User: The target is a DUF2203 domain-containing protein from Planctomycetota. Its sequence, as modelled: MGSEKDASDSQSAEKQFTVDSANKTLPLVRAIVRDIVELYRDVSERKSRLEGLRKRRGKSSQSQDDPYREEVEQIQQDLDKDVAKLQGFVDELNDIGIELKDPAVGLVDFPTQMDGKTAFLCWQLGETEVQFWHTVEAGYANKEPLTTRPTDHAV
The starting design is a 74-residue minibinder: QSSRKITEKERAEIVRERLRKHIPDYSEQRIESFIRDAEGITDLASLERFIELVIEAKEFGGLSLSEREKEAQQ

Predicted starting complex, target first:
């Protein structure tokens, strides 16, 4: 019977990766992560500029009928839309079982098992393939290279 | 003649059409990001291979570990 497939928790809780399966997802993951990095940078820059603009214009507390209030509110609404869009990209990663760790550089973790223990394969935007891993305890700062890949056998 | 290079417009349309057919729930933003990743592919065979890899990446992202082991046993 072993075909009682797709219990709702098995897909999410058991989305574990091997090195090979993580690398096979990279055409999709790279596209998502690049969108994240680019939008994150743009949103961060626009937020900083808008905050500076509000300090200069909001001194008298935008009191009565500032005729430019609607324009500033529109800019804020556009930023809010882009923040929601960014969250949508993050949700795409989470849907395939991948965790975003650093949106500024595009660092993600793939859940995996090493010697029967939970670990993470890590990848950063710009890397051709998955090359590092770390344990839950060690964290990314103490990542180790994948030195036991089986692809080195000649045929 | 059949070895001519694919134009940029042709490439974008092929990628969009194929991905919408096989992965209909992708957003336009996601499809456009794949069109951008396909930049520089100038022949149809290479483009079709790229599209196949994207489709496989989506399917692999949905598989559990046991499903991946079953696929490897074939």
């Amino acid at each position: 019977m072993g075909s009682e497939k797709d219990a709702s928790d098995s897909q999410s809780a058991e989305k574990q990766f091997t090195v090979d399966s993580a690398n096979k997802t990279l055409p999709l993951v790279r596209a998502i992560v690049r969108d994240i990095v680019e939008l994150y940078r743009d949103v961060s820059e626009r937020k900083s500029r808008l905050e500076g603009l509000r300090k200069r214009r909001g001194k008298s507390s935008q009191s009565q009928d500032d005729p430019y209030r609607e324009e500033v509110e529109q800019i804020q609404q556009d930023l809010d839309k882009d923040v929601a869009k960014l969250q949508g990209f993050v949700d795409e990663l989470n849907d395939i079982g991948i965790e975003l760790k650093d949106p500024a550089v595009g660092l993600v973790d793939f859940p995996t098992q090493m010697d029967g223990k939970t670990a993470f394969l890590c990848w950063q935007l710009g890397e051709t393939e998955v090359q590092f891993w770390h344990t839950v305890e060690a964290g990314y700062a103490n990542k180790e290279p994948l030195t036991t890949r089986p692809t080195d056998h000649a045929v | 003649q059949s070895s001519r290079k694919i134009t940029e417009k042709e490439r974008a349309e092929i990628v969009r059409e194929r991905l919408r057919k096989h992965i209909p729930d992708y957003s336009e933003q996601r499809i456009e990001s794949f069109i951008r990743d396909a930049e520089g592919i100038t022949d149809l065979a290479s483009l079709e291979r790229f599209i196949e890899l994207v489709i496989e990446a989506k399917e692999f992202g949905g598989l559990s570990l046991s499903e991946r082991e079953k696929e490897a046993q074939q």
Every structure and every binding outcome discussed here is computed; nothing was measured. Consider Glu71Ala, in helix 4 of the binder. Is it predicted to raise, lower or preserve binding to the target?

Expert: Predicted to lower it, so the starting design remains the best design so far. Glu71 has no steady contact with the target, and neither does Ala71. The change removes a negative charge, but the contacts don't explain why that should matter.

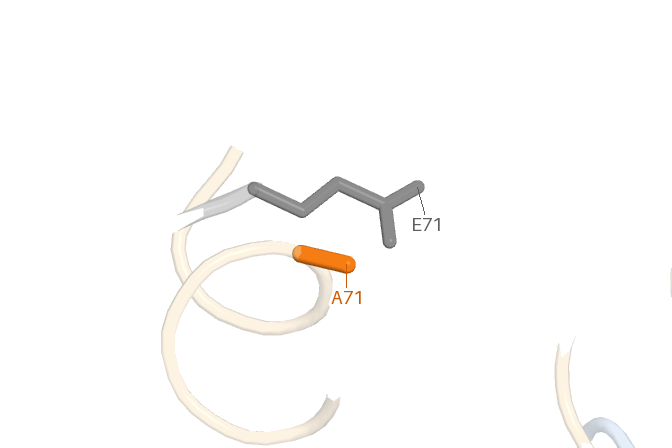
Glu71Ala in close-up, the old side chain gray and the new one orange, with no target residue near enough to be drawn in blue. The close-ups each come from a single predicted structure, whose polar contacts are dashed; the text follows the consensus of the predictions, so the two can differ.

User: Next, Asp37Glu in helix 2 together with Phe60Trp in the loop before helix 4. In terms of predicted binding, is this design an improvement or a regression?

Expert: A regression, by prediction, and neither change is kept. Asp37 forms a salt bridge with the target's Arg34. Glu37 keeps it and also packs against the target's Ala31, while Trp60 rests on Ser21 and Lys24 just as Phe60 did. The losses are elsewhere: Gln29 gives up its hydrogen bond to the target's Asp35, and Arg68 gives up one to the backbone of Gln16. Those lost polar contacts may outweigh the gains, but the pair can't be separated here.

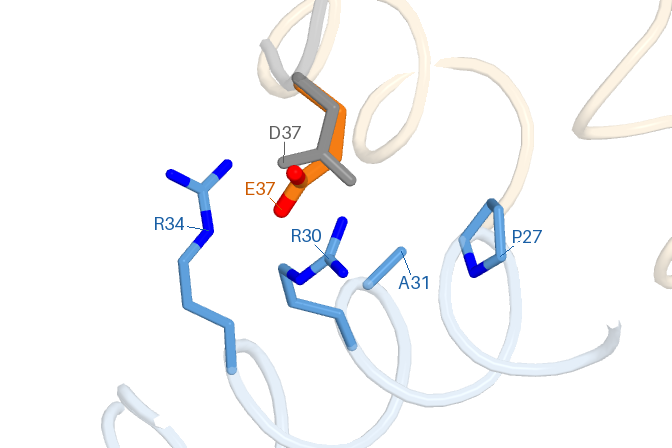
Asp37Glu in close-up, with the target's Pro27, Arg30, Ala31 and Arg34.

User: Now Tyr26Met, in the loop leading into helix 2, again alongside Phe60Trp. Is predicted binding impaired?

Expert: No, it's predicted to hold about level, and the best design so far stays unchanged. Tyr26 makes only slight contact with the target's Leu28, and Met26 makes none that lasts, so little is given up. Trp60 again covers Ser21 and Lys24, as one aromatic ring system replacing another plausibly would. Leu65 and Arg68 gain some packing, on the target's Gln16 and Phe17, without a clear predicted benefit.

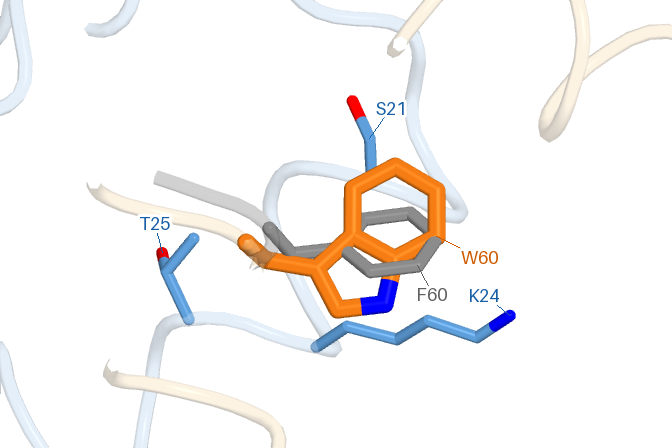
Phe60Trp in close-up, with the target's Ser21, Lys24 and Thr25.

User: Consider Arg30His in helix 2 with Leu65Asn in helix 4. Do they raise, lower or preserve predicted binding?

Expert: They lower it, by a large margin in the predictions, so both are dropped. Arg30 is a busy residue: it forms salt bridges with the target's Asp35 and Glu92, hydrogen-bonds to the backbone of Ala31 and packs on Ile32. Leu65 only grazes Glu14 and Gln16. With both changed, the model no longer places the binder reliably, so there are no new contacts to read. Histidine is shorter and usually carries little positive charge, which probably suits this acidic pair poorly, though Leu65Asn may contribute.

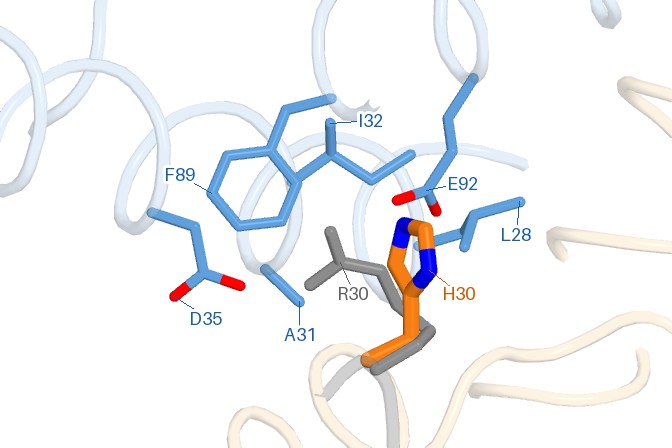
Arg30His laid onto the earlier design's pose, with the target's Leu28, Ala31, Ile32, Asp35, Phe89 and Glu92.

User: Then Phe34Val in helix 2, with Phe60Trp once more. Improvement or regression, as predicted?

Expert: A large predicted improvement, and both changes are carried forward. Phe34 packs on the target's Leu28 and Ala31; the smaller Val34 only brushes them. The binder also shifts, and Trp60 loses steady contact with the target. In the new pose Arg30 reaches Leu28 as well, Ser33 hydrogen-bonds to Asp35, and Asp37 hydrogen-bonds to the backbone of Ala31. Ala57 leaves Pro27, and Arg68 loses its bond to Gln16. A less bulky residue at 34 may let helix 2 settle better, but no design tests Phe34Val alone.

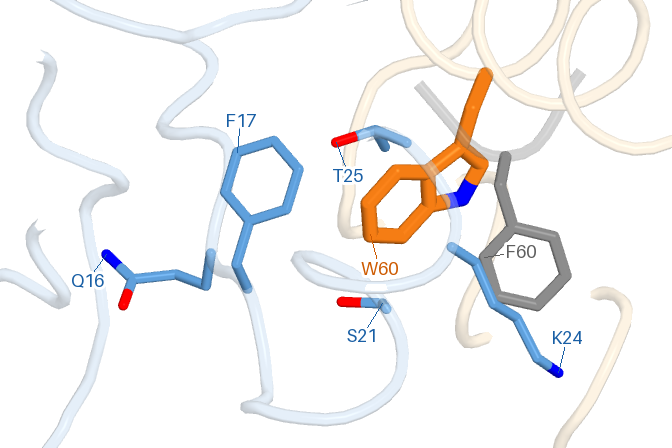
Phe60Trp in close-up, with the target's Gln16, Phe17, Ser21, Lys24 and Thr25.

User: From that new best design, Val15Ile in helix 1. Is predicted binding impaired?

Expert: Yes, impaired according to the predictions, and Val15 stays. Neither side chain has a steady contact with the target. Isoleucine is only slightly larger and just as greasy, so the interface offers no explanation for the drop.

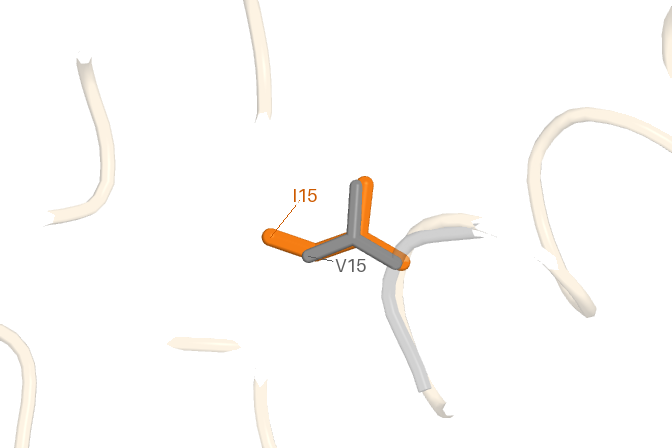
Val15Ile in close-up, with no target residue near enough to be drawn.

User: Consider Arg30Lys in helix 2 with Val54Thr in helix 3. Is predicted binding raised, lowered or preserved?

Expert: Lowered, and heavily, in the predictions; the best design so far is untouched. In it, Arg30 packs on the target's Leu28 and Ile32 and pairs with Asp35 and Glu92, while Val54 packs on Pro27 and Leu28. With both changed, the binder has no dependable predicted position. Lysine keeps the positive charge, so charge alone may not be enough at 30. Equally, the more polar threonine may suit the greasy patch at Pro27 and Leu28 less well. The pair leaves that open.

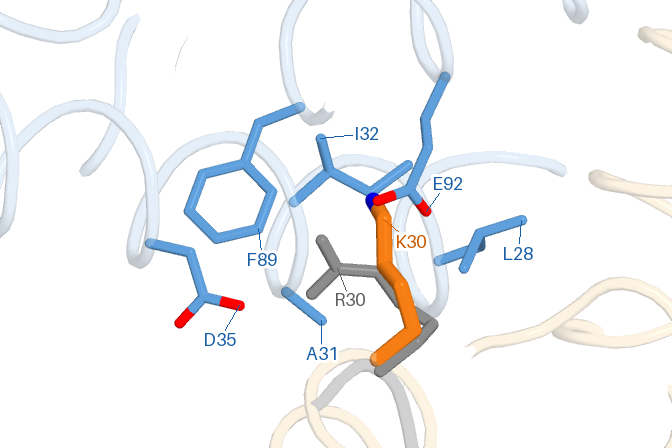
Arg30Lys laid onto the earlier design's pose, with the target's Leu28, Ala31, Ile32, Asp35, Phe89 and Glu92.

User: Thr7Asp, in the loop near the start of the binder: an improvement or a regression in predicted binding?

Expert: A regression, and a large one as predicted, so Thr7 remains. The position has no steady contact with the target before or after. The change puts a negative charge where there was a neutral side chain, but nothing in the contacts shows why the penalty is so big.

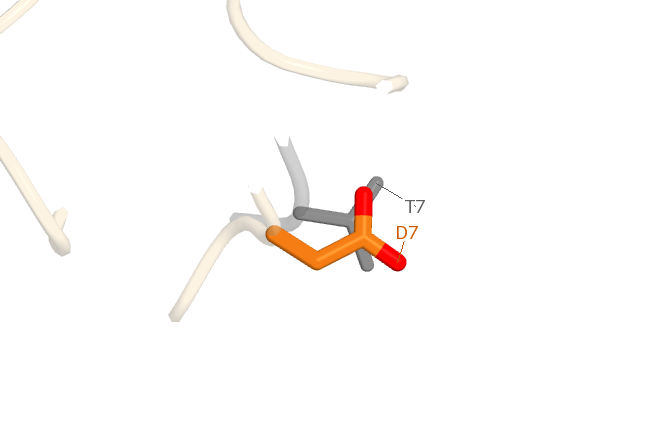
Thr7Asp in close-up, with no target residue near enough to be drawn.

User: What about Gln29Ser in helix 2 with Leu65Phe in helix 4? Is predicted binding impaired?

Expert: Yes, severely, in the model's estimate, and neither change is kept. Gln29 hydrogen-bonds to the target's Asp35 and packs on Lys85 and Phe89. Ser29 loses the bond and barely reaches the other two, as might be expected of a much shorter side chain. Phe65 does gain packing on Glu14, where Leu65 made only light contact, but that doesn't rescue the design. How the blame divides is unknown.

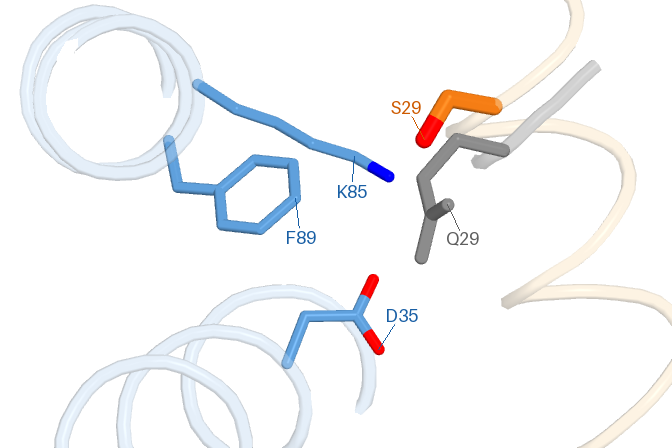
Gln29Ser in close-up, with the target's Asp35, Lys85 and Phe89.

User: Consider Asp37Pro in helix 2 with Leu63Tyr in the loop before helix 4. Raise, lower or preserve, by prediction?

Expert: Lower, by a wide predicted margin; both are set aside. Asp37 pairs with the target's Arg34, hydrogen-bonds to the backbone of Ala31 and packs on that residue. Leu63 has only a faint contact with Lys15. The changed design gets no trustworthy placement on the target. Proline removes the negative charge and tends to disrupt helices, so it is a likely contributor, though Leu63Tyr came with it.

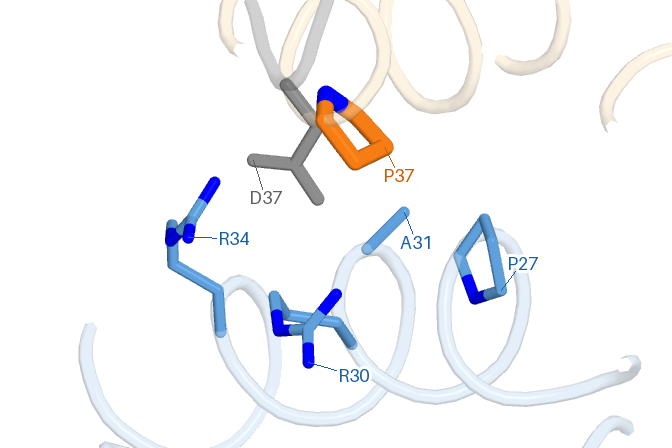
Asp37Pro in close-up, with the target's Pro27, Arg30, Ala31 and Arg34.

User: Arg30Asn, on its own this time. Is it a predicted improvement or a regression over the best design so far?

Expert: A regression, again predicted to be large, and Arg30 stays. Here nothing else changes, so the loss belongs to this position. Asparagine is shorter and uncharged, so it can't form the salt bridges Arg30 makes with the target's Asp35 and Glu92. The predictions no longer agree on where the binder sits.

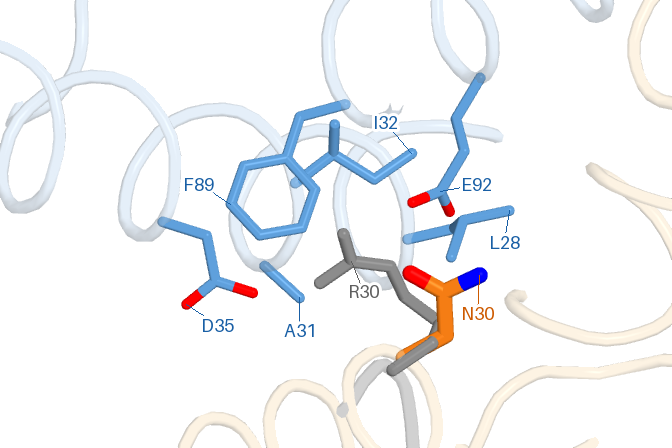
Arg30Asn laid onto the earlier design's pose, with the target's Leu28, Ala31, Ile32, Asp35, Phe89 and Glu92.

User: Leu63Tyr returns, now with its loop neighbour changed too, Ser64Thr. Is predicted binding impaired?

Expert: No, it's predicted to be roughly preserved, which isn't enough to replace the best design so far. Leu63 lightly touches the target's Lys15; Tyr63 spreads equally light contact over Glu14, Lys15 and Gln16. Ser64 has no steady contact, whereas Thr64 packs on Lys15. These extra touches at the edge appear to add little.

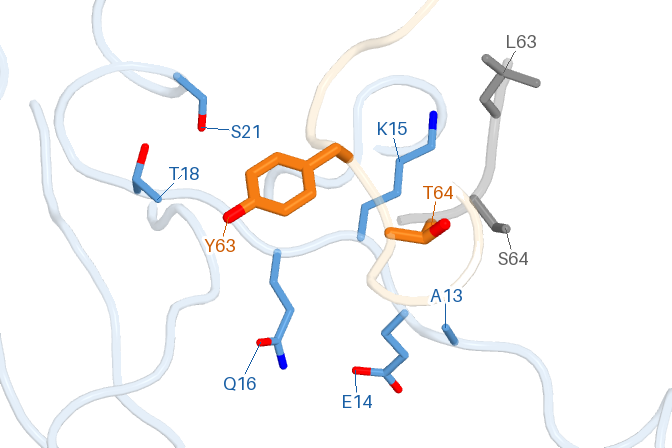
Leu63Tyr and Ser64Thr, with the old binder laid onto the new pose and the target's Ala13, Glu14, Lys15, Gln16, Thr18 and Ser21.

User: Consider Leu53Val in helix 3. Does it raise, lower or preserve predicted binding?

Expert: It lowers it, with a large predicted drop, so Leu53 is retained. Leu53 packs on the target's Lys24 and Pro27; the shorter Val53 keeps only Pro27. Over in helix 2, Asp37 also loses its hydrogen bond and its packing at Ala31. Both side chains are greasy, so the lost reach is the likelier problem.

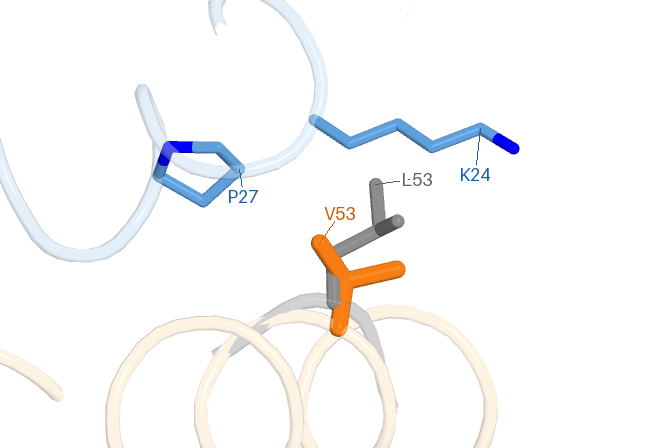
Leu53Val in close-up, with the target's Lys24 and Pro27.

User: Arg30Gly, alone. Improvement or regression in predicted binding?

Expert: A regression, and once more a large one by prediction; the change is rejected. Glycine has no side chain to pair with the target's Asp35 and Glu92 or to pack on Leu28 and Ile32. It also tends to loosen helices. No convincing bound arrangement emerges from the predictions.

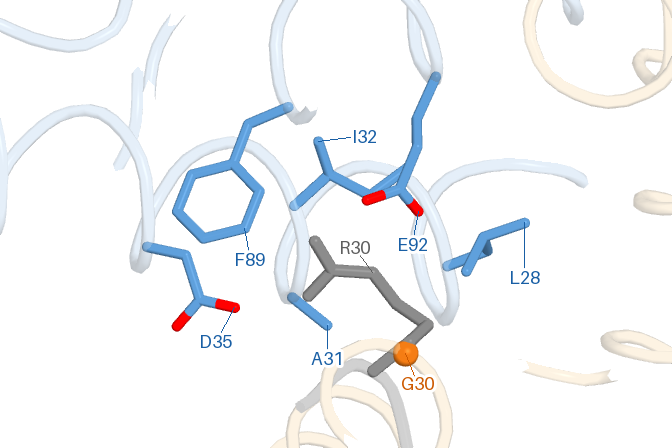
Arg30Gly laid onto the earlier design's pose, with the target's Leu28, Ala31, Ile32, Asp35, Phe89 and Glu92.

User: Now Arg36Leu in helix 2 with Ala57Tyr in helix 3. Is predicted binding impaired?

Expert: Yes, strongly impaired in the predictions, and both changes are discarded. Arg36 forms a salt bridge with the target's Glu38 and packs on Arg34, despite their like charges. Ala57 packs on Thr25 and Leu28. Leucine can't make the salt bridge, and tyrosine brings far more bulk to a spot held by a small residue. Either could be responsible, and with the binder's position now uncertain, the contacts can't settle it.

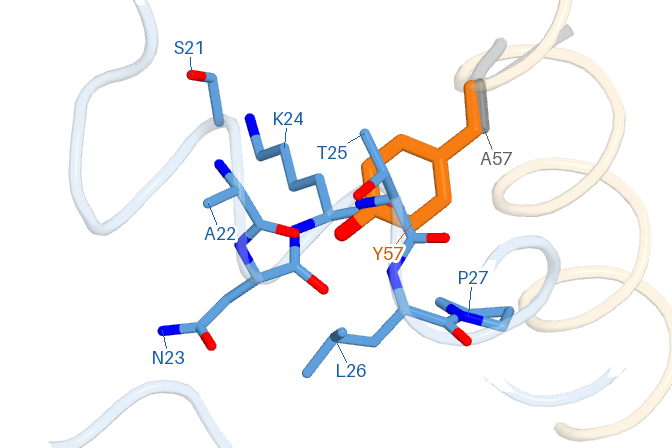
Ala57Tyr laid onto the earlier design's pose, with the target's Ser21, Ala22, Asn23, Lys24, Thr25, Leu26 and Pro27.

User: Consider Asp37Glu by itself, on the best design so far. Is predicted binding raised, lowered or preserved?

Expert: Raised, by a plain predicted margin, and Glu37 is carried forward. Asp37 pairs with the target's Arg34 and contacts Ala31. Glu37 keeps that salt bridge, adds one with the target's Arg30 and packs on both Arg30 and Ala31, though the hydrogen bond to Ala31's backbone goes. Arg36 swaps its salt bridge with Glu38 for one with Asp35. The longer acidic side chain probably serves two arginines better than one. The same change fell short earlier, but there it came with Phe60Trp, in the pose that still had Phe34.

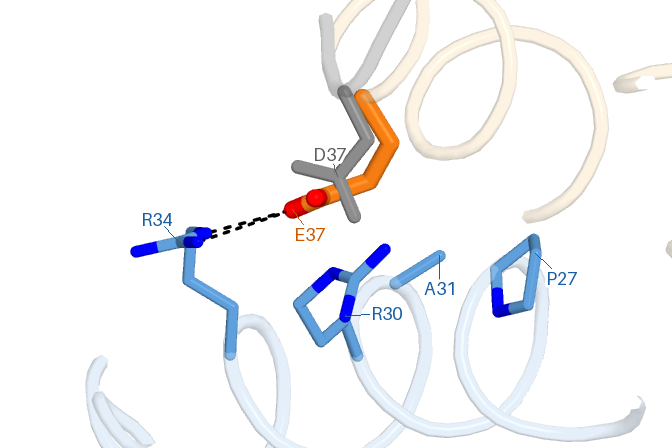
Asp37Glu in close-up, with the target's Pro27, Arg30, Ala31 and Arg34.

User: Which design is the best overall, and how does it differ from the start?

Expert: It carries Phe34Val, Asp37Glu and Phe60Trp, and is predicted to bind far better than the starting design: QSSRKITEKERAEIVRERLRKHIPDYSEQRIESVIREAEGITDLASLERFIELVIEAKEWGGLSLSEREKEAQQ

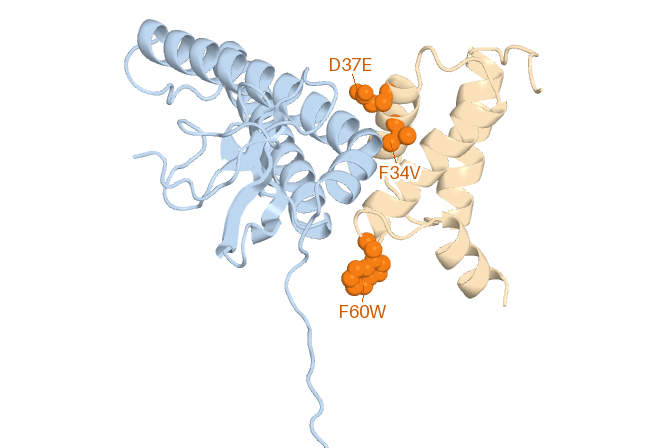
The whole final complex, target pale blue and binder pale orange, with the side chains that differ from the start as orange spheres.

User: So what does this target want from a binder?

Expert: The predictions favor two neighbouring helices with different jobs. Helix 2 supplies charge and polarity. Arg30 is the clearest requirement: it pairs with the target's Asp35 and Glu92, and Asn or Gly alone is predicted to be ruinous. His and Lys also fail, but each came with a second change. Position 37 wants an acid, with Glu favored in the final pose, facing the target's Arg30 and Arg34. Gln29 and Arg36 look worth keeping for their polar contacts, though neither was tested alone. At 34, the smaller Val seems to help, with the doubt that Trp60 arrived alongside it.

Helix 3 supplies a greasy surface. Leu53 should keep its full length, since Val alone is predicted to cost a great deal. Phe50 and Val54 join it on the target's Pro27, and small Ala57 fits by Thr25 and Leu28; of these, 50 is untested and the other two were changed only in pairs.

Avoid shortening or neutralizing Arg30, and be wary of proline in helix 2 and of bulk at 57. Extra contacts from the loop at 63 and 64 promise little. Finally, don't treat positions away from the target as free: changes at 7, 15 and 71 are all predicted to hurt, for reasons the contacts don't reveal.